Student: How does an antibody grip a helical surface where aromatic rings lie among small polar side chains and charges of both signs? That is the problem posed by this helix-turn-helix domain-containing protein from Bacteroidota.

The target sequence is: MNHLNRAVKEATGKPTTVHIAERIIGEAKALLHHTSWSTAEIAYSLGFEYPTYFNNFFKKHTGTTPLAFRKAT

The starting antibody Fv is: VH: EVQLVESGGGLVQPGGSLRLSCAASGYTFTLRIQHWVRQAPGKGLEWVGMIGPRNGETRFNPNFKDRFTISADTSKNTAYLQMNSLRAEDTAVYYCATSEEDYYYFQYWGQGTLVTVSS VL: DIQMTQSPSSLSASVGDRVTITCKSSQSLVSPYSDDNNLAWYQQKPGKAPKLLIYWADTLESGVPSRFSGSGSGTDFTLTISSLQPEDFATYYCQQYLEYPLTFGQGTKVEIK

Modelled complex:
Amino acid sequence: MNHLNRAVKEATGKPTTVHIAERIIGEAKALLHHTSWSTAEIAYSLGFEYPTYFNNFFKKHTGTTPLAFRKAT
Amino acid sequence: EVQLVESGGGLVQPGGSLRLSCAASGYTFTLRIQHWVRQAPGKGLEWVGMIGPRNGETRFNPNFKDRFTISADTSKNTAYLQMNSLRAEDTAVYYCATSEEDYYYFQYWGQGTLVTVSS
Amino acid sequence: DIQMTQSPSSLSASVGDRVTITCKSSQSLVSPYSDDNNLAWYQQKPGKAPKLLIYWADTLESGVPSRFSGSGSGTDFTLTISSLQPEDFATYYCQQYLEYPLTFGQGTKVEIK
């Protein structure tokens, strides 16, 4: 199991989870800009079981909450 | 100034029904979640449920999901709690409260309305 | 459901005392995706609605006096009042907002000695 993650990290210089997180954040930002969906609807569409998990994830990776991000743009 | 004003509390017999209202002002209603929280006399706080007014999505404490419903009228900035099949243990002060859409802690609360279910 | 247990249920204290209230959750209040603790503290005086004091376990709400502080992480949390004032005699509640249903501790009553 760790051999794949180790190999990807060496090839890219980033952990595999960083690549996945960057993709999810990019999709989340697009949904926040282009839809009127609630943050809960966005969270479910991205595969989060609880909206709070998505909201925490987004804040950790962007420094701002989904709602604050949407208001600023 | 943010204000939440509950109304509709009163005395009701067991098995009866009652609808509570929460009139909101001082914020954009569609950008916040409306919650109901109750407190039985001399007891702690119990979350009843919530509604997101843009999409009408609701969530309930499982203790209430078959007896209570939550709705909202965005044209009136008002949330409602419909309570059915009331029991003596439902006697409580019912508060409305609001949170941001992203996180569910309650910065603003109403004054509460008392519901008494007398047997 | 996440159960919240406060300790003590009540305490008596004098003006100027340091007061500590604990809150324990049945599971971690940190989501798998962040380091933030999804915990709030409220103050409630008789006949009044609760008032938000602290969120994210340690962040003071605007307008709350600096004698209030929150600490802890995971499952164990503490509310501290560094020098109790007459207006601080009230009941205090912790609340988790990580998962549905949202749940509160049973409350801690702080009384004048």

Tutor: It has to cover the oily parts without stranding polar groups away from water. All structures and binding outcomes here are computed predictions, with nothing measured in an assay. Antibody residues carry VH or VL, and numbering runs sequentially along each chain. Each step is compared with the working design, the best so far.

Student: The first mutation is VL Tyr100 to Phe, in CDR-L3. What happens?

Tutor: Predicted affinity is higher, and this becomes the working design. The starting antibody cannot be placed reliably on the target, whereas VL Phe100 now rests against target Tyr50 and Pro51. Those rings may suit an aromatic partner with no hydroxyl to bury.

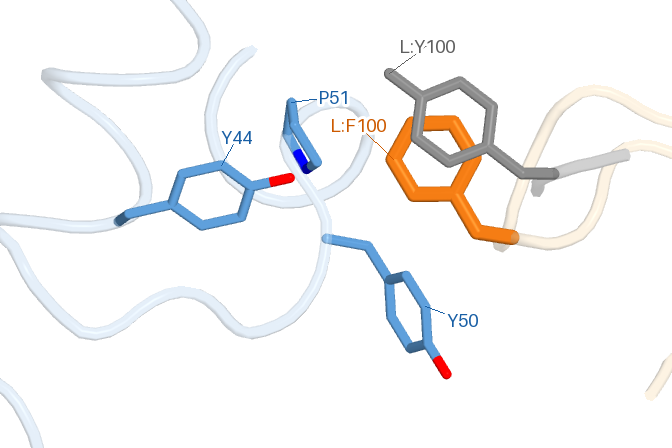
VL Tyr100 to Phe, with the old side chain gray, the new one orange, and target Tyr44, Tyr50 and Pro51 blue. Here and below, any dashes link polar atoms that lie close in one sampled model; the description keeps to bonds found in a majority of the models.

Student: What about VL Ser34 to Thr, in CDR-L1?

Tutor: It ranks lower, so serine stays. The serine lies against target Asn56, and with threonine the binding arrangement becomes uncertain. Perhaps there is little room for an extra methyl group.

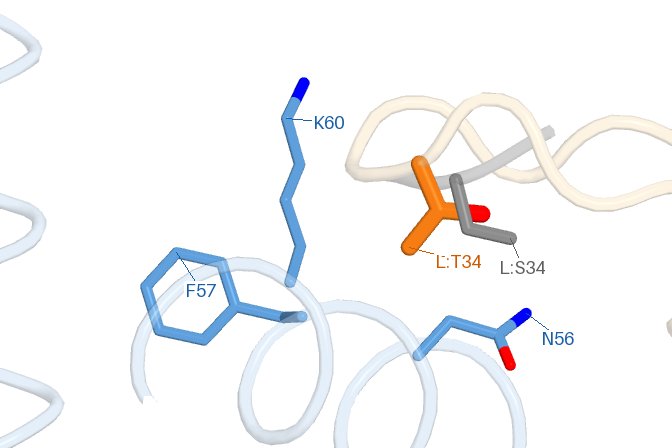
VL Ser34 to Thr, with target Asn56, Phe57 and Lys60.

Student: And VH Glu101 to Arg, in CDR-H3?

Tutor: That is inferior by the score and is dropped. Glutamate contacts target Thr39 and Leu67, hydrogen bonding to Thr39 in ways that involve both residues' backbones. Arginine gives no dependable complex, possibly because its side chain cannot accept hydrogen bonds as a carboxylate does.

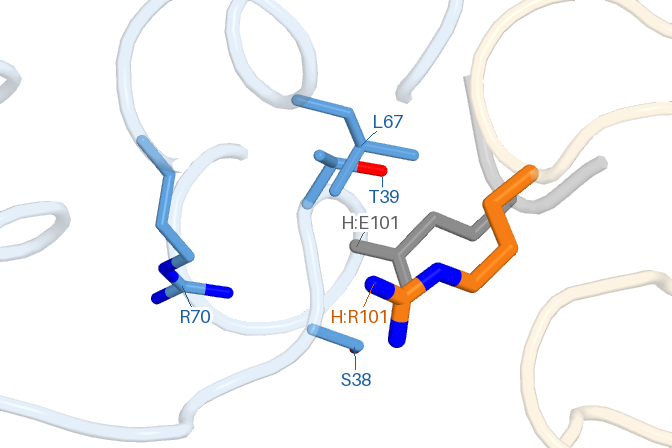
VH Glu101 to Arg, with target Ser38, Thr39, Leu67 and Arg70.

Student: How does VL Tyr33 to Trp fare in CDR-L1?

Tutor: It ranks far higher and is carried forward. Tyrosine touches target Thr12, Phe48, Tyr53 and Phe57, while tryptophan keeps Phe57 and reaches Ala11 and Thr17. VL Asn38 also gains a hydrogen bond to target Asn56. The broader ring probably covers this largely nonpolar patch better and helps seat the loop.

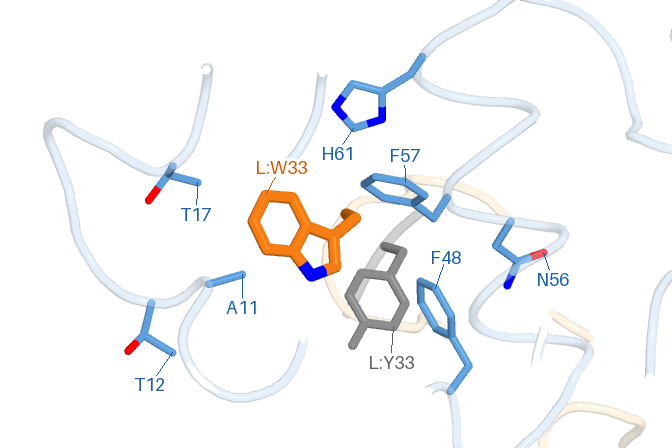
VL Tyr33 to Trp, with target Ala11, Thr12, Thr17, Phe48 and Phe57.

Student: In CDR-H2, what does VH Arg54 to Leu do?

Tutor: Predicted affinity is much lower, so arginine remains. Although it sits near the like charge of target Arg70, it hydrogen bonds to the backbone of target Ser36. Leucine only grazes that serine, which suggests the bond is worth more than relief from repulsion.

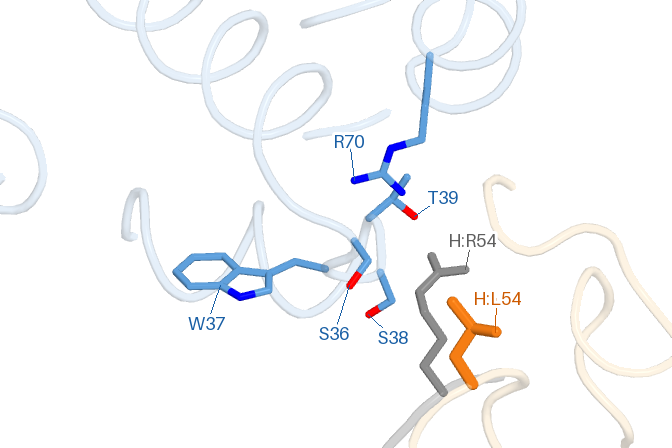
VH Arg54 to Leu, with target Ser36, Ser38 and Arg70.

Student: Suppose VL Ser34 to Pro comes together with VL Leu98 to Ile, in CDR-L3.

Tutor: The pair ranks far lower and is discarded. In the working design, the serine meets target Asn56 and the leucine meets target Tyr53, but the variant has no trustworthy placement. Proline restricts the backbone and isoleucine branches close to it, so either could disturb the fit.

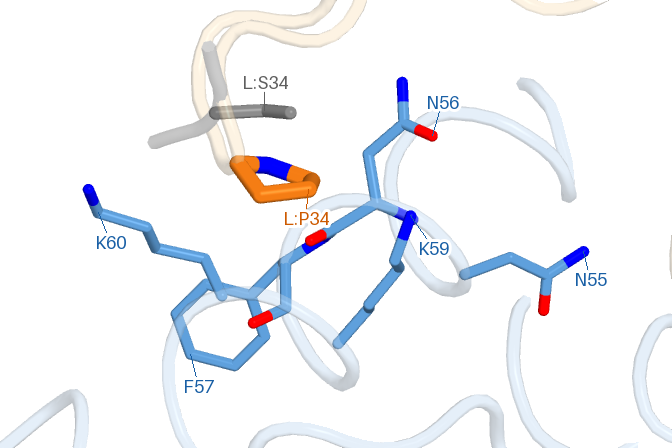
VL Ser34 to Pro, laid onto the earlier design's pose, with target Asn56, Phe57 and Lys60.

Student: What of VL Tyr97 to Glu with VL Glu99 to Met, both in CDR-L3?

Tutor: Together they are far inferior by the score, and neither is kept. VL position 97 retains its backbone hydrogen bond to target Thr52. Methionine still touches target Tyr50 but loses glutamate's packing and hydrogen bond with Tyr53. Despite new contacts elsewhere, VH loses hydrogen bonds to target Thr39, Glu41 and Tyr44, hinting that the whole interface shifts.

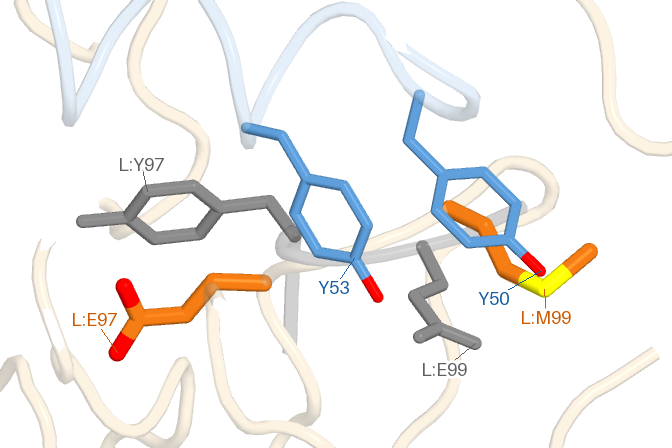
VL Tyr97 to Glu and VL Glu99 to Met, with target Tyr50 and Tyr53.

Student: How about VH Glu57 to Leu, in CDR-H2?

Tutor: This ranks higher and joins the working design. Glutamate hydrogen bonds to target Ser38 but lies near target Glu41, another negative charge. Leucine instead leans on target Tyr44. Less repulsion and new nonpolar contact plausibly outweigh the lost bond.

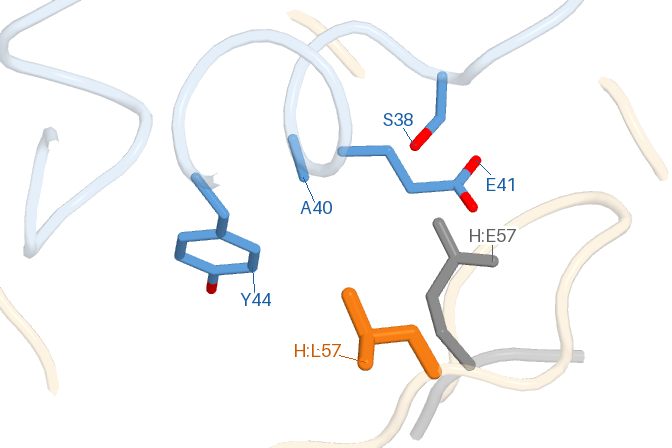
VH Glu57 to Leu, with target Ser38, Glu41 and Tyr44.

Student: And VL Leu98 to Phe?

Tutor: Predicted affinity is far lower, so leucine keeps its place against target Tyr53. With phenylalanine, no convincing complex emerges. The shape of the side chain may matter here as well as its oiliness.

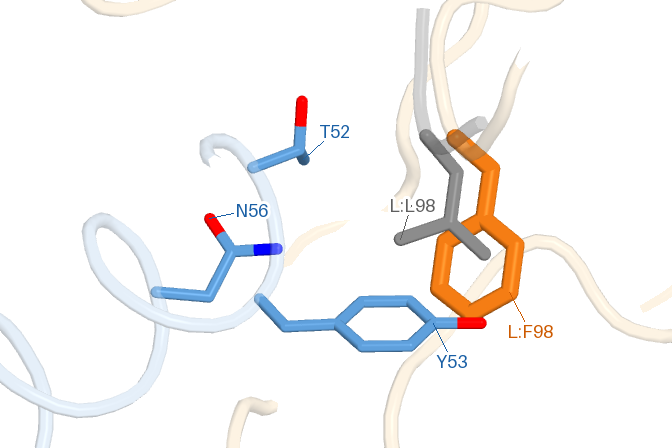
VL Leu98 to Phe, with target Thr52, Tyr53 and Asn56.

Student: What follows from VL Asp35 to Gln, in CDR-L1?

Tutor: The variant ranks much lower and is set aside. Aspartate forms a salt bridge with target Lys60. Neutral glutamine cannot supply that charge pairing, which may be why the antibody's position becomes uncertain.

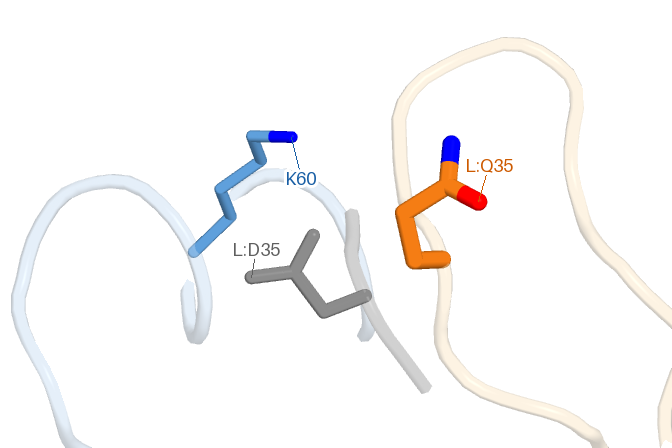
VL Asp35 to Gln, with target Lys60.

Student: This step combines VH Tyr103 to Glu, in CDR-H3, with VL Phe100 to Trp. What is the result?

Tutor: Predicted affinity is about the same, and the working design stands. The tyrosine contacts target Thr52, Asn55 and Thr65, and hydrogen bonds to Asn56 and the Asn55 backbone, whereas glutamate only brushes Thr65. Tryptophan keeps the packing on target Tyr50 and Pro51 and adds a hydrogen bond to Tyr44. A gain may offset a loss, or both mutations may matter little.

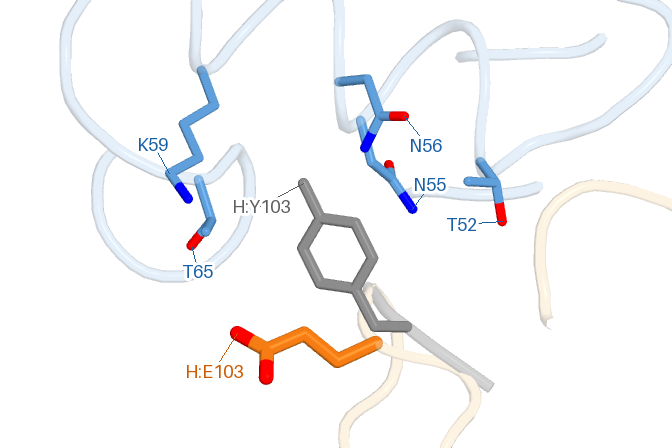
VH Tyr103 to Glu, with target Thr52, Asn55, Asn56 and Thr65.

Student: What about the reversal, VL Trp33 to Tyr?

Tutor: It is inferior by the score, so tryptophan stays. In the current complex, tryptophan spans target Ala11, Pro15 and Phe57, while tyrosine retains only Phe57. A new hydrogen bond from VH Tyr103 to the backbone of target Asn56 apparently does not make up for the smaller coverage.

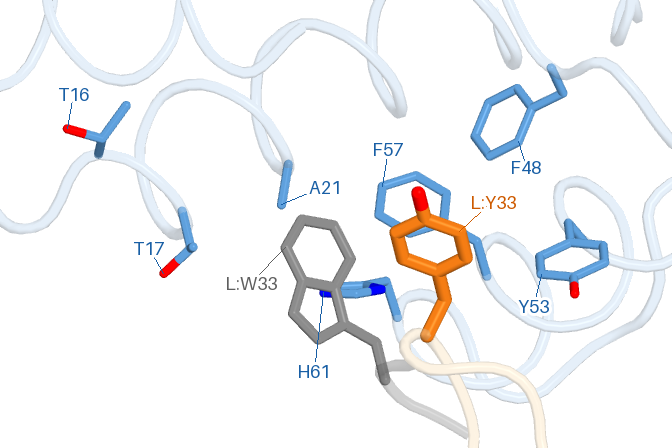
VL Trp33 to Tyr, with target Thr17, Phe48, Tyr53, Phe57 and His61.

Student: And VL Phe100 to Met?

Tutor: It ranks far lower and is not retained. Both side chains touch target Tyr50 and Pro51, so the local contacts do not explain the drop. Elsewhere, VH Glu101 loses packing with target Thr39, and VH Tyr103 with target Thr65. A rigid ring might steady the interface better than a flexible chain.

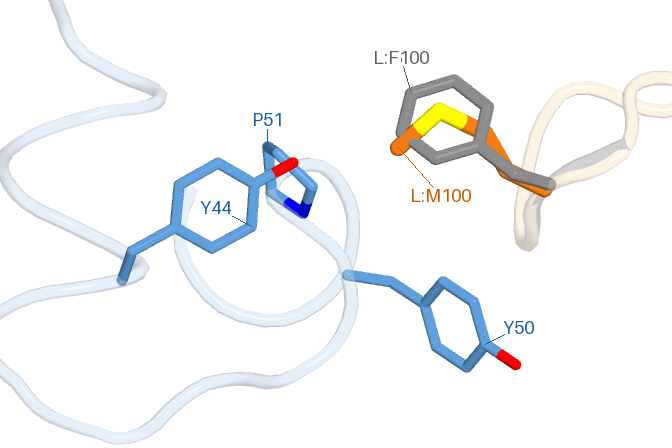
VL Phe100 to Met, with target Tyr44, Tyr50 and Pro51.

Student: How does VH Tyr103 to Trp turn out?

Tutor: Predicted affinity is much lower, leaving the working design unchanged. Tyrosine fits among target Thr52, Asn55, Asn56 and Thr65, but the tryptophan variant cannot be positioned with confidence. Its larger ring may crowd this polar patch.

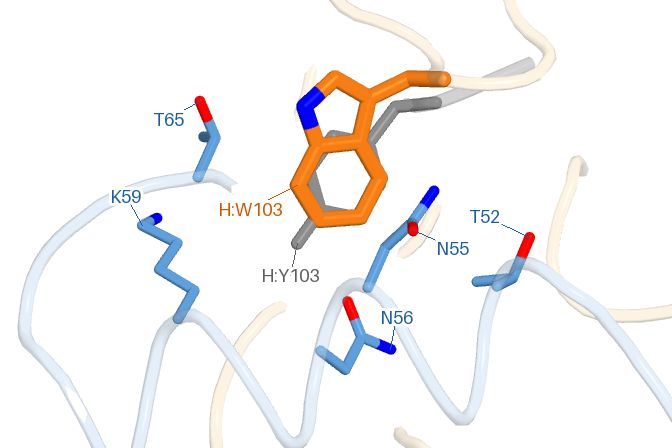
VH Tyr103 to Trp, with target Thr52, Asn55, Asn56 and Thr65.

Student: What if VL Ser34 to Arg accompanies VL Tyr97 to Met?

Tutor: By the score this is far inferior, and both are dropped. The original residues supply packing on target Asn56 and a backbone hydrogen bond to target Thr52, respectively. The new complex is too uncertain to show what replaces them. Bulk at VL position 34 is a suspect, but the two effects cannot be separated.

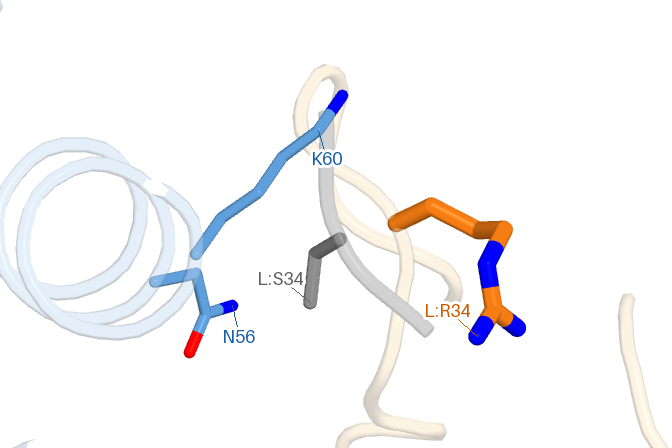
VL Ser34 to Arg, with target Asn56 and Lys60.

Student: What does VL Glu99 to Trp give?

Tutor: A design that ranks much lower, so glutamate remains. It lies against target Tyr50 and Tyr53 and hydrogen bonds to the latter. Tryptophan yields no reliable binding geometry, suggesting that this spot prefers a good hydrogen bond acceptor to another ring.

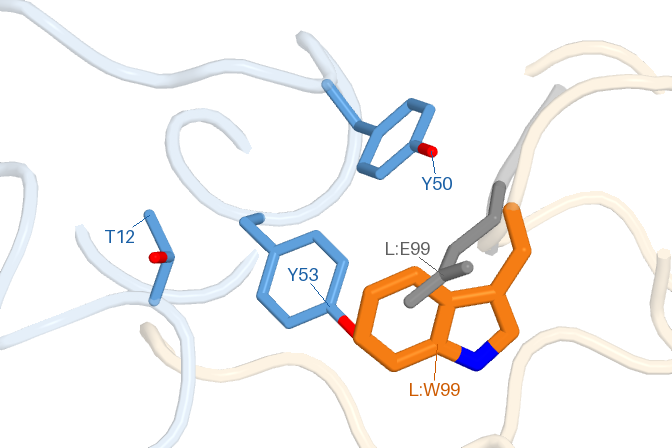
VL Glu99 to Trp, laid onto the earlier design's pose, with target Thr12, Tyr50 and Tyr53.

Student: And VH Tyr103 to Asn with VL Trp56 to Leu, in CDR-L2?

Tutor: The pair is superior by the score, and both are kept. Asparagine gives up the tyrosine's packing and hydrogen bonds and has no lasting target contact. VL Trp56 only skims target Asn56 and Lys59, and leucine skims just Lys59. Meanwhile, VH Arg54 gains packing on target Ser38, and VH Asp102 trades a hydrogen bond to target Thr39 for packing. These contacts do not explain the improvement, and neither mutation can take the credit alone.

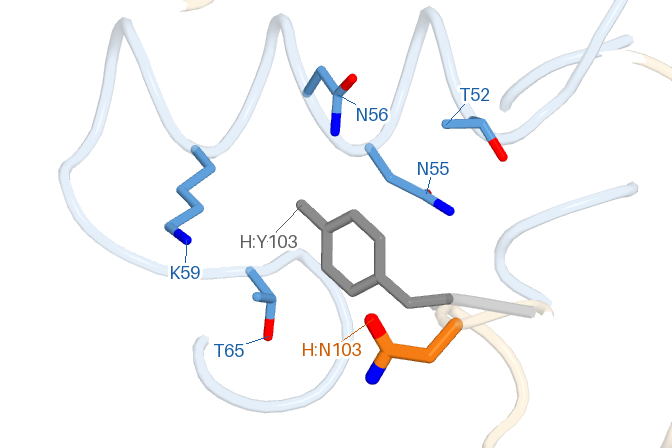
VH Tyr103 to Asn, with target Thr52, Asn55, Asn56, Lys59 and Thr65.

Student: Which design is best overall?

Tutor: That one, which ranks far higher than the start and has a confidently predicted interface. It carries VH Glu57 to Leu, VH Tyr103 to Asn, VL Tyr33 to Trp, VL Trp56 to Leu and VL Tyr100 to Phe.

Its sequence is: VH: EVQLVESGGGLVQPGGSLRLSCAASGYTFTLRIQHWVRQAPGKGLEWVGMIGPRNGLTRFNPNFKDRFTISADTSKNTAYLQMNSLRAEDTAVYYCATSEEDNYYFQYWGQGTLVTVSS VL: DIQMTQSPSSLSASVGDRVTITCKSSQSLVSPWSDDNNLAWYQQKPGKAPKLLIYLADTLESGVPSRFSGSGSGTDFTLTISSLQPEDFATYYCQQYLEFPLTFGQGTKVEIK

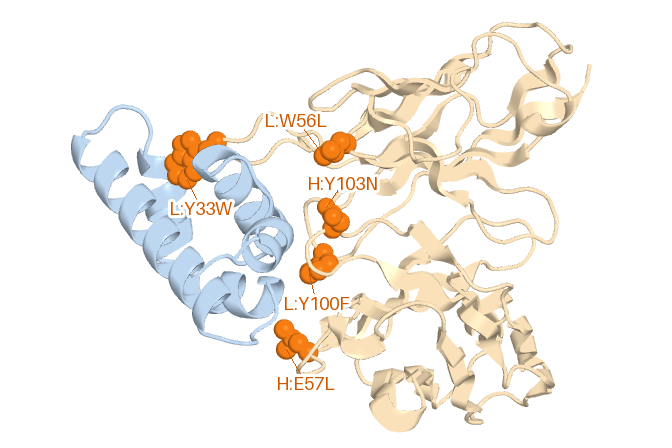
The final complex, with the target pale blue, the antibody pale orange, and side chains that differ from the start as orange spheres.

Student: So what does this target want from a binder?

Tutor: The predictions favor well-fitted nonpolar side chains: a broad ring at VL 33 against target Phe57, phenylalanine at VL 100 against target Tyr50 and Pro51, and leucines at VH 57 and VL 98 against target Tyr44 and Tyr53, respectively.

They also favor keeping the polar partners: VL Asp35 for target Lys60, VL Glu99 for target Tyr53, VH Glu101 for target Thr39, and VH Arg54 for the backbone of target Ser36. VL 34 appears best left small, while VH 103 need not touch the target, at least alongside VL Leu56.

They argue against placing an acid at VH 57 beside target Glu41, replacing the VL 100 ring with methionine, or adding bulk at VL 34, VL 98 or VH 103.